# Reshaping a nanobody against a hemerythrin-like protein

The starting design was a 113-residue nanobody, modelled against a largely helical surface of a hemerythrin-like domain-containing protein from Rhodanobacter denitrificans. All structures and binding outcomes here were predicted from modelled interfaces, not measured.

Target sequence: MKLTALLRDQHVRMHRLLAEVQQLGIRKEAGRERLRQLRALIVEHLRHEDAEFYPALQRNAATQELAHTYANEMRQLSAEILGFFDTWQHGGDTLAFGRHYGRLLGLLNRRWAGEEIRLYPAYDQHCRRSDAA

Starting nanobody: QVQLQESGGGLVQPGGSLRLSCAASGTIARMIQLGWYRQAPGKERELVASIFRDDFTLYAESVEGRFTISRDNVKNTLYLQMNSLKPEDTAMYYCRDVVSNSWGQGTQVTVSS

Predicted structure:
Amino acid sequence: MKLTALLRDQHVRMHRLLAEVQQLGIRKEAGRERLRQLRALIVEHLRHEDAEFYPALQRNAATQELAHTYANEMRQLSAEILGFFDTWQHGGDTLAFGRHYGRLLGLLNRRWAGEEIRLYPAYDQHCRRSDAA
Amino acid sequence: QVQLQESGGGLVQPGGSLRLSCAASGTIARMIQLGWYRQAPGKERELVASIFRDDFTLYAESVEGRFTISRDNVKNTLYLQMNSLKPEDTAMYYCRDVVSNSWGQGTQVTVSS
Repeated sequence: MKLTALLRDQHVRMHRLLAEVQQLGIRKEAGRERLRQLRALIVEHLRHEDAEFYPALQRNAATQELAHTYANEMRQLSAEILGFFDTWQHGGDTLAFGRHYGRLLGLLNRRWAGEEIRLYPAYDQHCRRSDAA
Repeated sequence: QVQLQESGGGLVQPGGSLRLSCAASGTIARMIQLGWYRQAPGKERELVASIFRDDFTLYAESVEGRFTISRDNVKNTLYLQMNSLKPEDTAMYYCRDVVSNSWGQGTQVTVSS
């Protein structure tokens, strides 16, 4: 499986977990368990990006500027993402959760769309994992 | 939950135009992100254009300036206006509600001289 196919699959799985958290709510342990699973998946996703994906883009002249832009955006978003999990991992007010969830979902969707429409295609066109050789 | 149905594909010469439509069973105005994807033979499905609930849009570099995504909340329909079509645009085109991961069945666009 190509690295970008793995990353796209993780986006699908994160969307599914987000929907399950919303459906179950955070007042029940099942919903909080889904929230913990979602956090773990996002952390794993970011580690793949930092360890493999962004270094390859930054080494290539054709993709360096694009990679810099997307990495800067991710630094700006990281506090929002981590803050969401810290706020809700032990439960809380359902209405306040819904408002925060909506803001986070919008931020994540816009980020993931940008990755899939610009960043991942640039990687596939200009960068390849050399471990296949 | 959400049912999507594309239409408007067809055969067109290079330089021509087509307008794709996607009818939805759910309320498009409430959907956070809608997208058009395409899949050419032997290639992976790719996001071509996306529109968000606040009308922010994104386009693939290969189609920017030529394609326009829009929606009509009254008719509950997503559109893709495709101008200056190229043979490279030949693909099956799909609409998607991204958050629910709901897909249409696709409509074929073929650009050939």

Numbering runs sequentially along each chain, without an antibody scheme. In CDR1, I32 rested on target L105, and in CDR3, V98 lay against target H15. From CDR2, F52 covered target N109 and R110, F56 met target R110, L58 touched target A113, and Y59 made a backbone hydrogen bond to target R118. In the framework, L47 lay on target A113 and I117, while E44 and E64 formed salt bridges with target K2 and R118, respectively.

## 1. F52Q and V99S

The first candidate replaced F52, which covered target N109 and R110, and V99, which grazed target H15, L105 and N109. Together, the swaps raised predicted affinity, and both were kept.

Q52 retained the ring's partners, S99 brushed target H15 and R16, and binder N101 settled against target V12. Glutamine may have suited its polar neighbours better, but neither swap was tested alone.

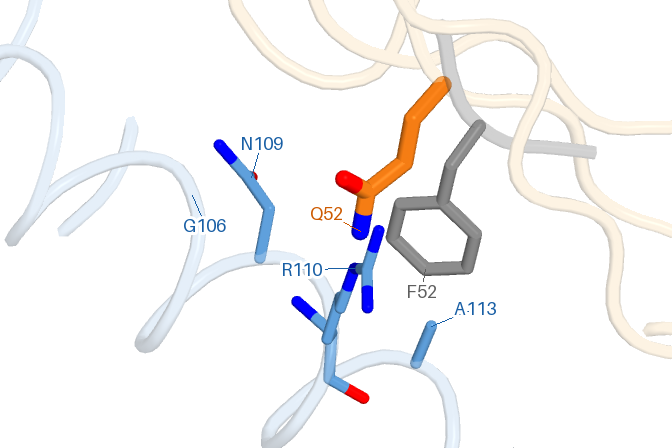
F52Q is shown with the old side chain in gray, the new one in orange, and target G106, N109, R110 and A113 in blue. Each close-up shows one of several predicted models, with close polar atoms joined by dashes; the description keeps to bonds found in a majority of the models.

## 2. I32E

I32 had rested on target L105. The I32E candidate was predicted to bind more tightly than the best design so far, and was carried forward.

E32 still lay against that leucine, so the contacts did not explain the gain. Glutamate can pack through its methylene groups while offering its charge to water, which might suit a partly exposed site.

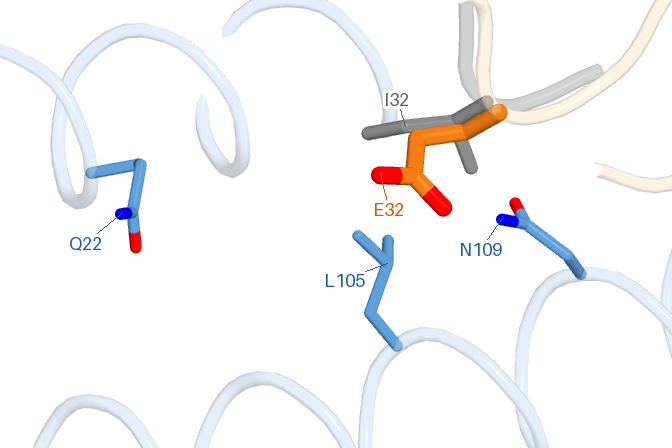
I32E is shown beside target Q22, L105 and N109.

## 3. R96L

R96, in CDR3, only skimmed target V12 and E116. In the model, R96L appeared highly detrimental to binding, and it was dropped.

Leucine made no lasting target contact. Arginine's reach and its attraction to the acidic target E116 may have mattered more than its light touch suggested.

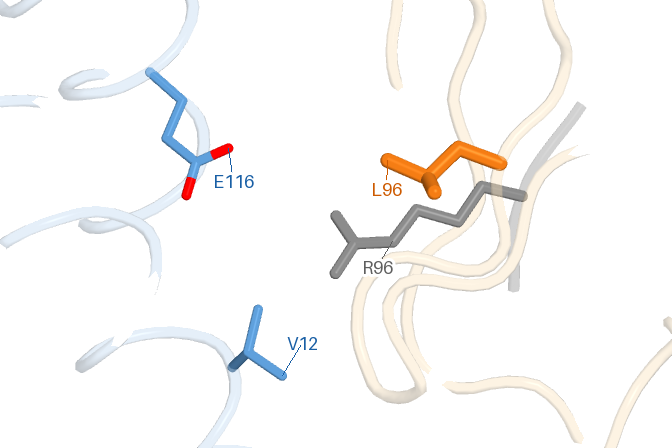
R96L is shown with target V12 and E116.

## 4. L58S and Y59L

In CDR2, L58 now lay across target A113 and I117, and Y59 made its backbone hydrogen bond to target R118. For the candidate combining L58S and Y59L, predicted affinity fell far below that of the best design so far.

S58 kept only target I117, and L59 grazed target I117 and R118 without the hydrogen bond. Binder L47 and A60 gained contact with target E116 and I117, respectively, apparently without compensating. Either swap could have been responsible, and neither was kept.

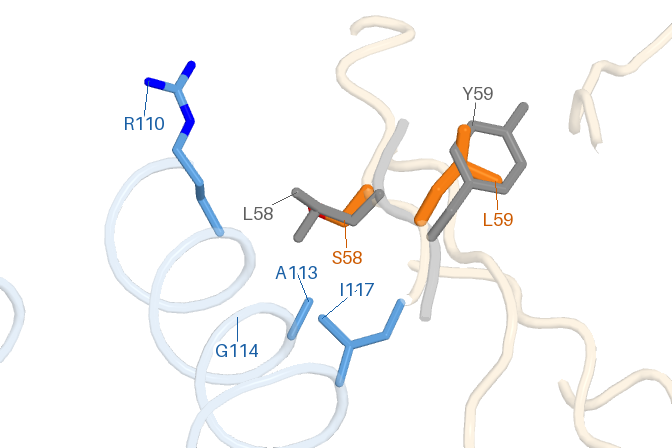
L58S and Y59L are shown with target R110, A113, G114 and I117.

## 5. N101F

N101, in CDR3, sat against target V12. With N101F in place, modelled binding was much weaker than for the best design so far, so asparagine stayed.

The ring leaned on target R16 instead. A bulky hydrophobic group may have been unable to fit where the small amide had.

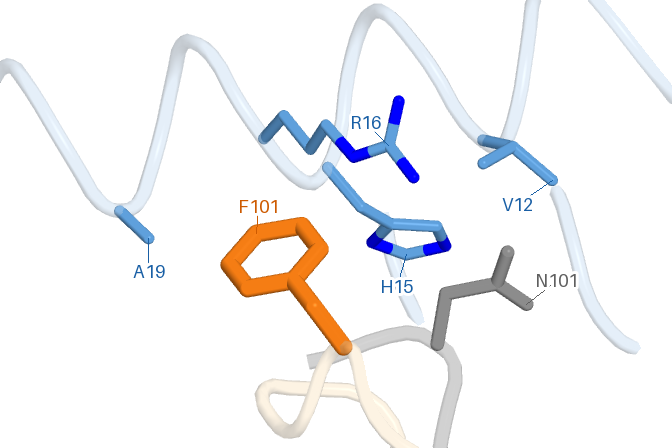
N101F is shown near target V12, H15, R16 and A19.

## 6. D54Y

D54, in CDR2, made glancing contact with target R110. D54Y sharply lowered predicted affinity and was discarded.

The candidate could not be placed reliably on the target, leaving its contacts unknown. Losing a negative charge near that arginine was one possible cause.

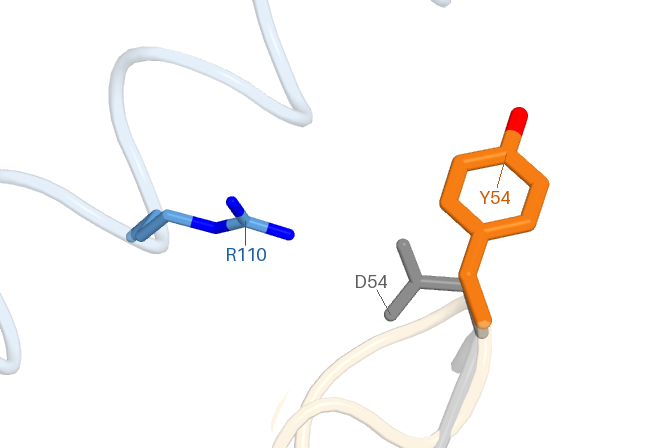
D54Y is shown near target R110, with the variant laid onto the earlier design's pose.

## 7. L58M and V98Y

L58 spanned target A113 and I117, while V98 met target H15. The candidate with L58M and V98Y was expected to bind far less tightly than the best design so far, and was set aside.

Methionine added target R110 and G114 to leucine's partners, and tyrosine stayed on target H15. Broader contact thus brought no evident benefit, though the swaps' effects could not be separated.

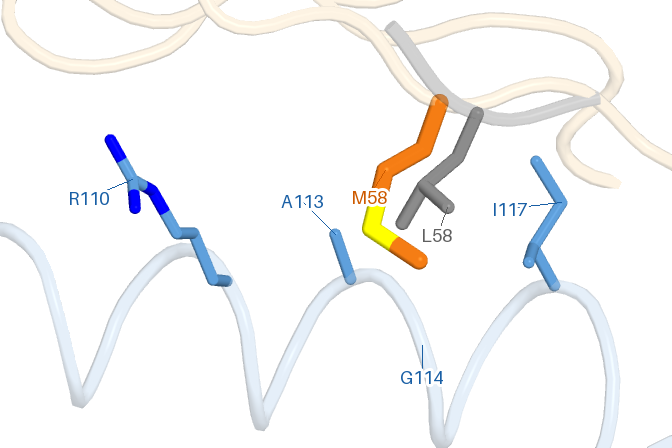
L58M is shown against target R110, A113, G114 and I117.

## 8. L58F

The next swap changed only the leucine lying on target A113 and I117. L58F appeared very harmful to computed binding, and leucine remained.

No dependable binding arrangement emerged. A rigid ring may have been too bulky so close to the target helix.

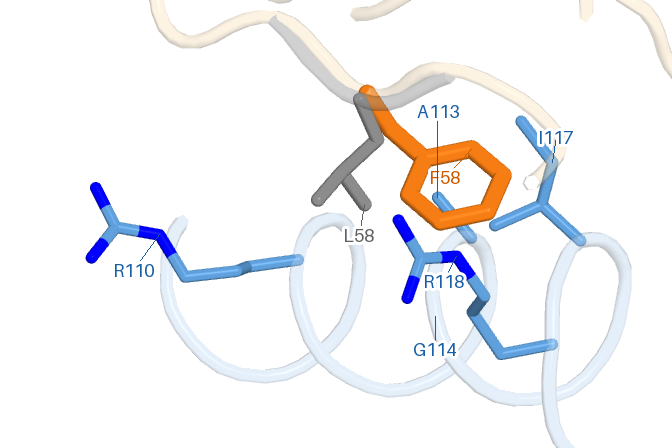
L58F, laid onto the earlier design's pose, is shown with target R110, A113, G114, I117 and R118.

## 9. V98S

V98 rested against target H15. For V98S, predicted affinity dropped steeply relative to the best design so far, and valine was retained.

Serine still touched the histidine, but it probably offered too little nonpolar surface to the ring.

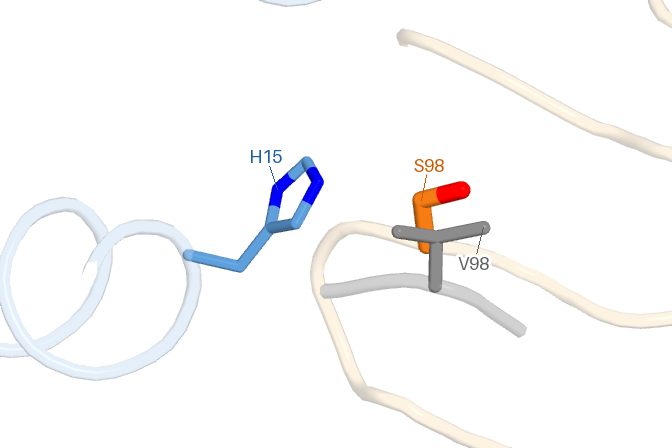
V98S is shown beside target H15.

## 10. Q33R

Q33, in CDR1, lightly brushed target N109 and A113. With Q33R in place, predicted binding was stronger, and this candidate became the best design so far.

R33 pressed against both residues, hydrogen-bonded to the side chain and backbone of target N109, and formed a salt bridge with target E116. Elsewhere, E32 reached target N109, L47 met target E116, and Q52 hydrogen-bonded to the backbone of target G106. Arginine's length and charged tip likely let it link polar groups on separate helical turns.

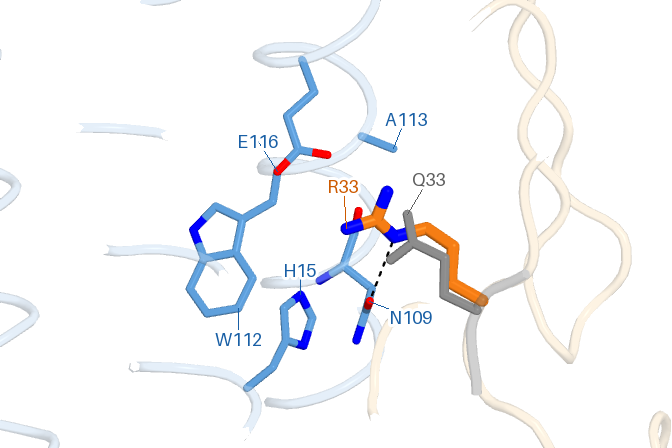
Q33R is shown among target H15, N109, W112, A113 and E116.

## 11. R96G

R96 still only grazed target V12 and E116. R96G greatly reduced predicted affinity and was not kept.

Glycine held no stable contact, and the nanobody shifted. R33 met target H15 but lost its hydrogen bonds to target N109, which E32 also left. As leucine had fared poorly too, R96 may have helped orient the binder through its charge or by supporting neighbouring residues.

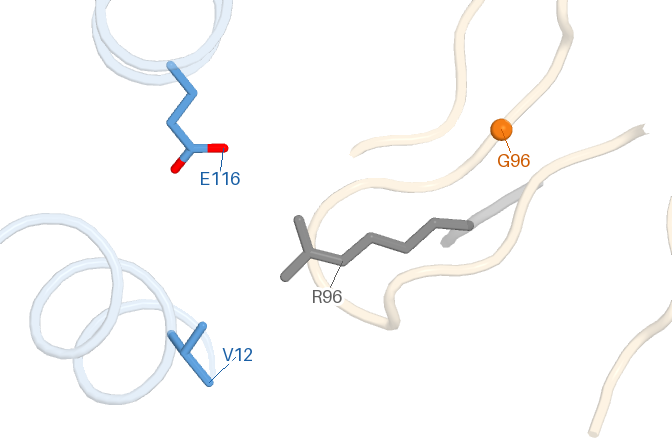
R96G is shown with target V12 and E116.

## 12. N101L

By now, N101 only skimmed target V12. The N101L candidate was predicted to bind much less tightly than the best design so far, and was dropped.

Like phenylalanine, leucine settled on target R16. R33 gained a hydrogen bond to target H15 but lost the one to the backbone of target N109, and E32 parted from that asparagine. A larger hydrophobic residue here seemed to disturb contacts elsewhere.

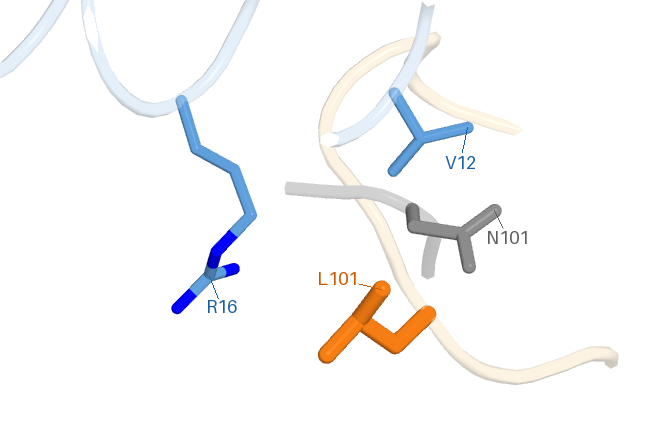
N101L is shown with target V12 and R16, the old binder laid onto the new pose.

## 13. L58R

L58 still covered target A113 and I117. L58R appeared severely detrimental to modelled binding and was rejected.

The nanobody's placement was too uncertain to assign contacts. A long cation plausibly suited neither this nonpolar patch nor the flanking target R110 and R118.

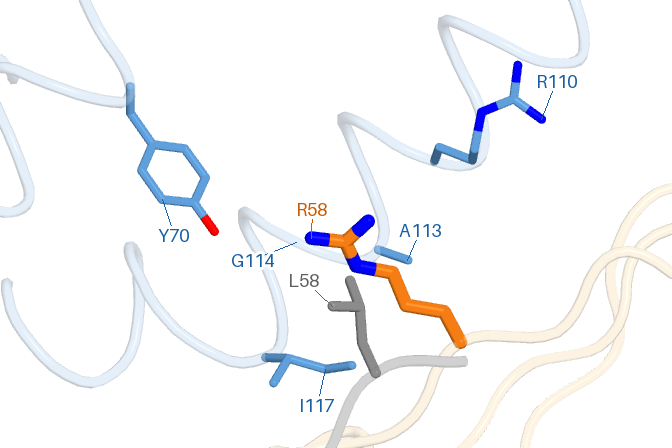
L58R is shown with target Y70, R110, A113, G114 and I117.

## 14. L58D

L58D put a negative charge where leucine met target A113 and I117. Computed affinity fell far below that of the best design so far, and leucine again stayed.

D58 kept target I117 and formed a salt bridge with target R118, but left target A113. R33 traded its hydrogen bonds to target N109 for one to target H15, and E32 lost touch with target N109. The salt bridge apparently could not repay these losses.

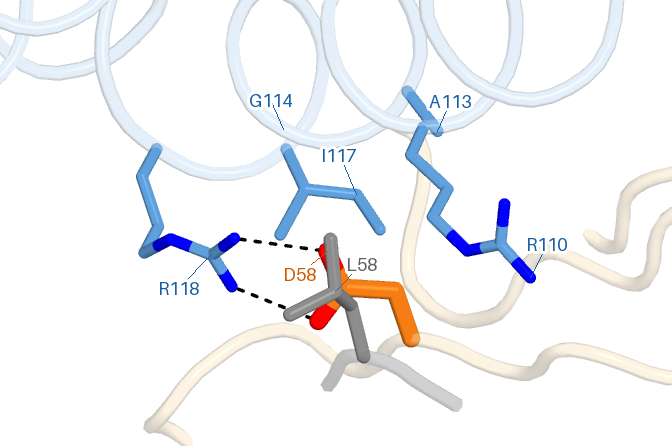
L58D is shown with target R110, A113, G114, I117 and R118.

## 15. E32M

E32 lay against target L105 and N109. With E32M in place, predicted binding was weaker than for the best design so far, so glutamate was kept.

Methionine held the same partners. R33 gained a hydrogen bond to target H15, while Q52 lost its bond to the backbone of target G106. Glutamate had now outperformed both isoleucine and methionine, suggesting a preference for a polar or charged tip.

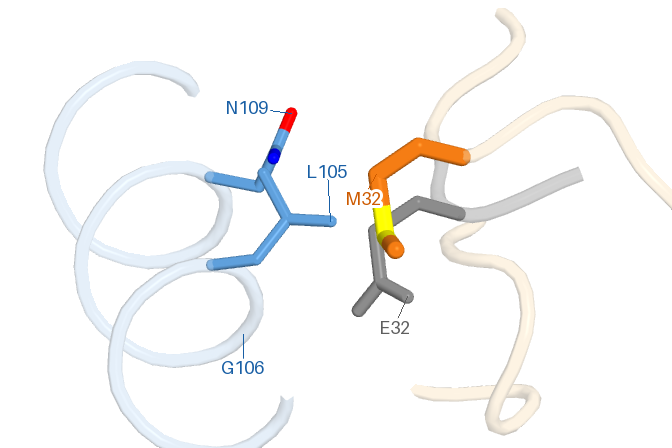
E32M is shown beside target L105, G106 and N109.

## The resulting design and its lessons

The best design overall was candidate 10, carrying I32E, Q33R, F52Q and V99S. Its interface was modelled with confidence, and its predicted binding far surpassed that of the starting design.

Final nanobody: QVQLQESGGGLVQPGGSLRLSCAASGTIARMERLGWYRQAPGKERELVASIQRDDFTLYAESVEGRFTISRDNVKNTLYLQMNSLKPEDTAMYYCRDVSSNSWGQGTQVTVSS

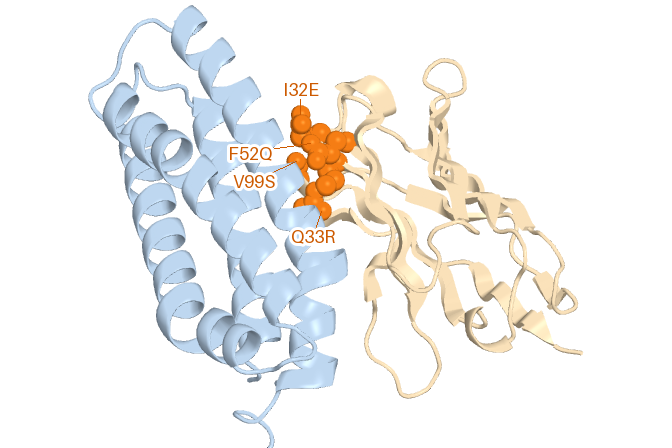
The final complex is shown with the target in pale blue, the binder in pale orange, and side chains that differ from the start as orange spheres.

The predictions favored polar side chains facing the target helix around N109. These were an arginine at binder position 33 to link target N109 and E116, a glutamate at 32 against target L105, and perhaps a glutamine at 52, which ultimately hydrogen-bonded to the backbones of target G106 and R110 but was never separated from V99S. They also favored compact, branched hydrophobic residues: leucine at 58 on target A113 and I117, and valine at 98 on target H15. Binder E44, L47, F56, Y59 and E64 completed the interface, though none was tested alone.

The models argued against changing the size or charge of binder position 58, putting serine at 98, or adding hydrophobic bulk at 101. They also favored keeping the charged binder residues D54 and R96, whose replacements were costly despite their faint contact with the target.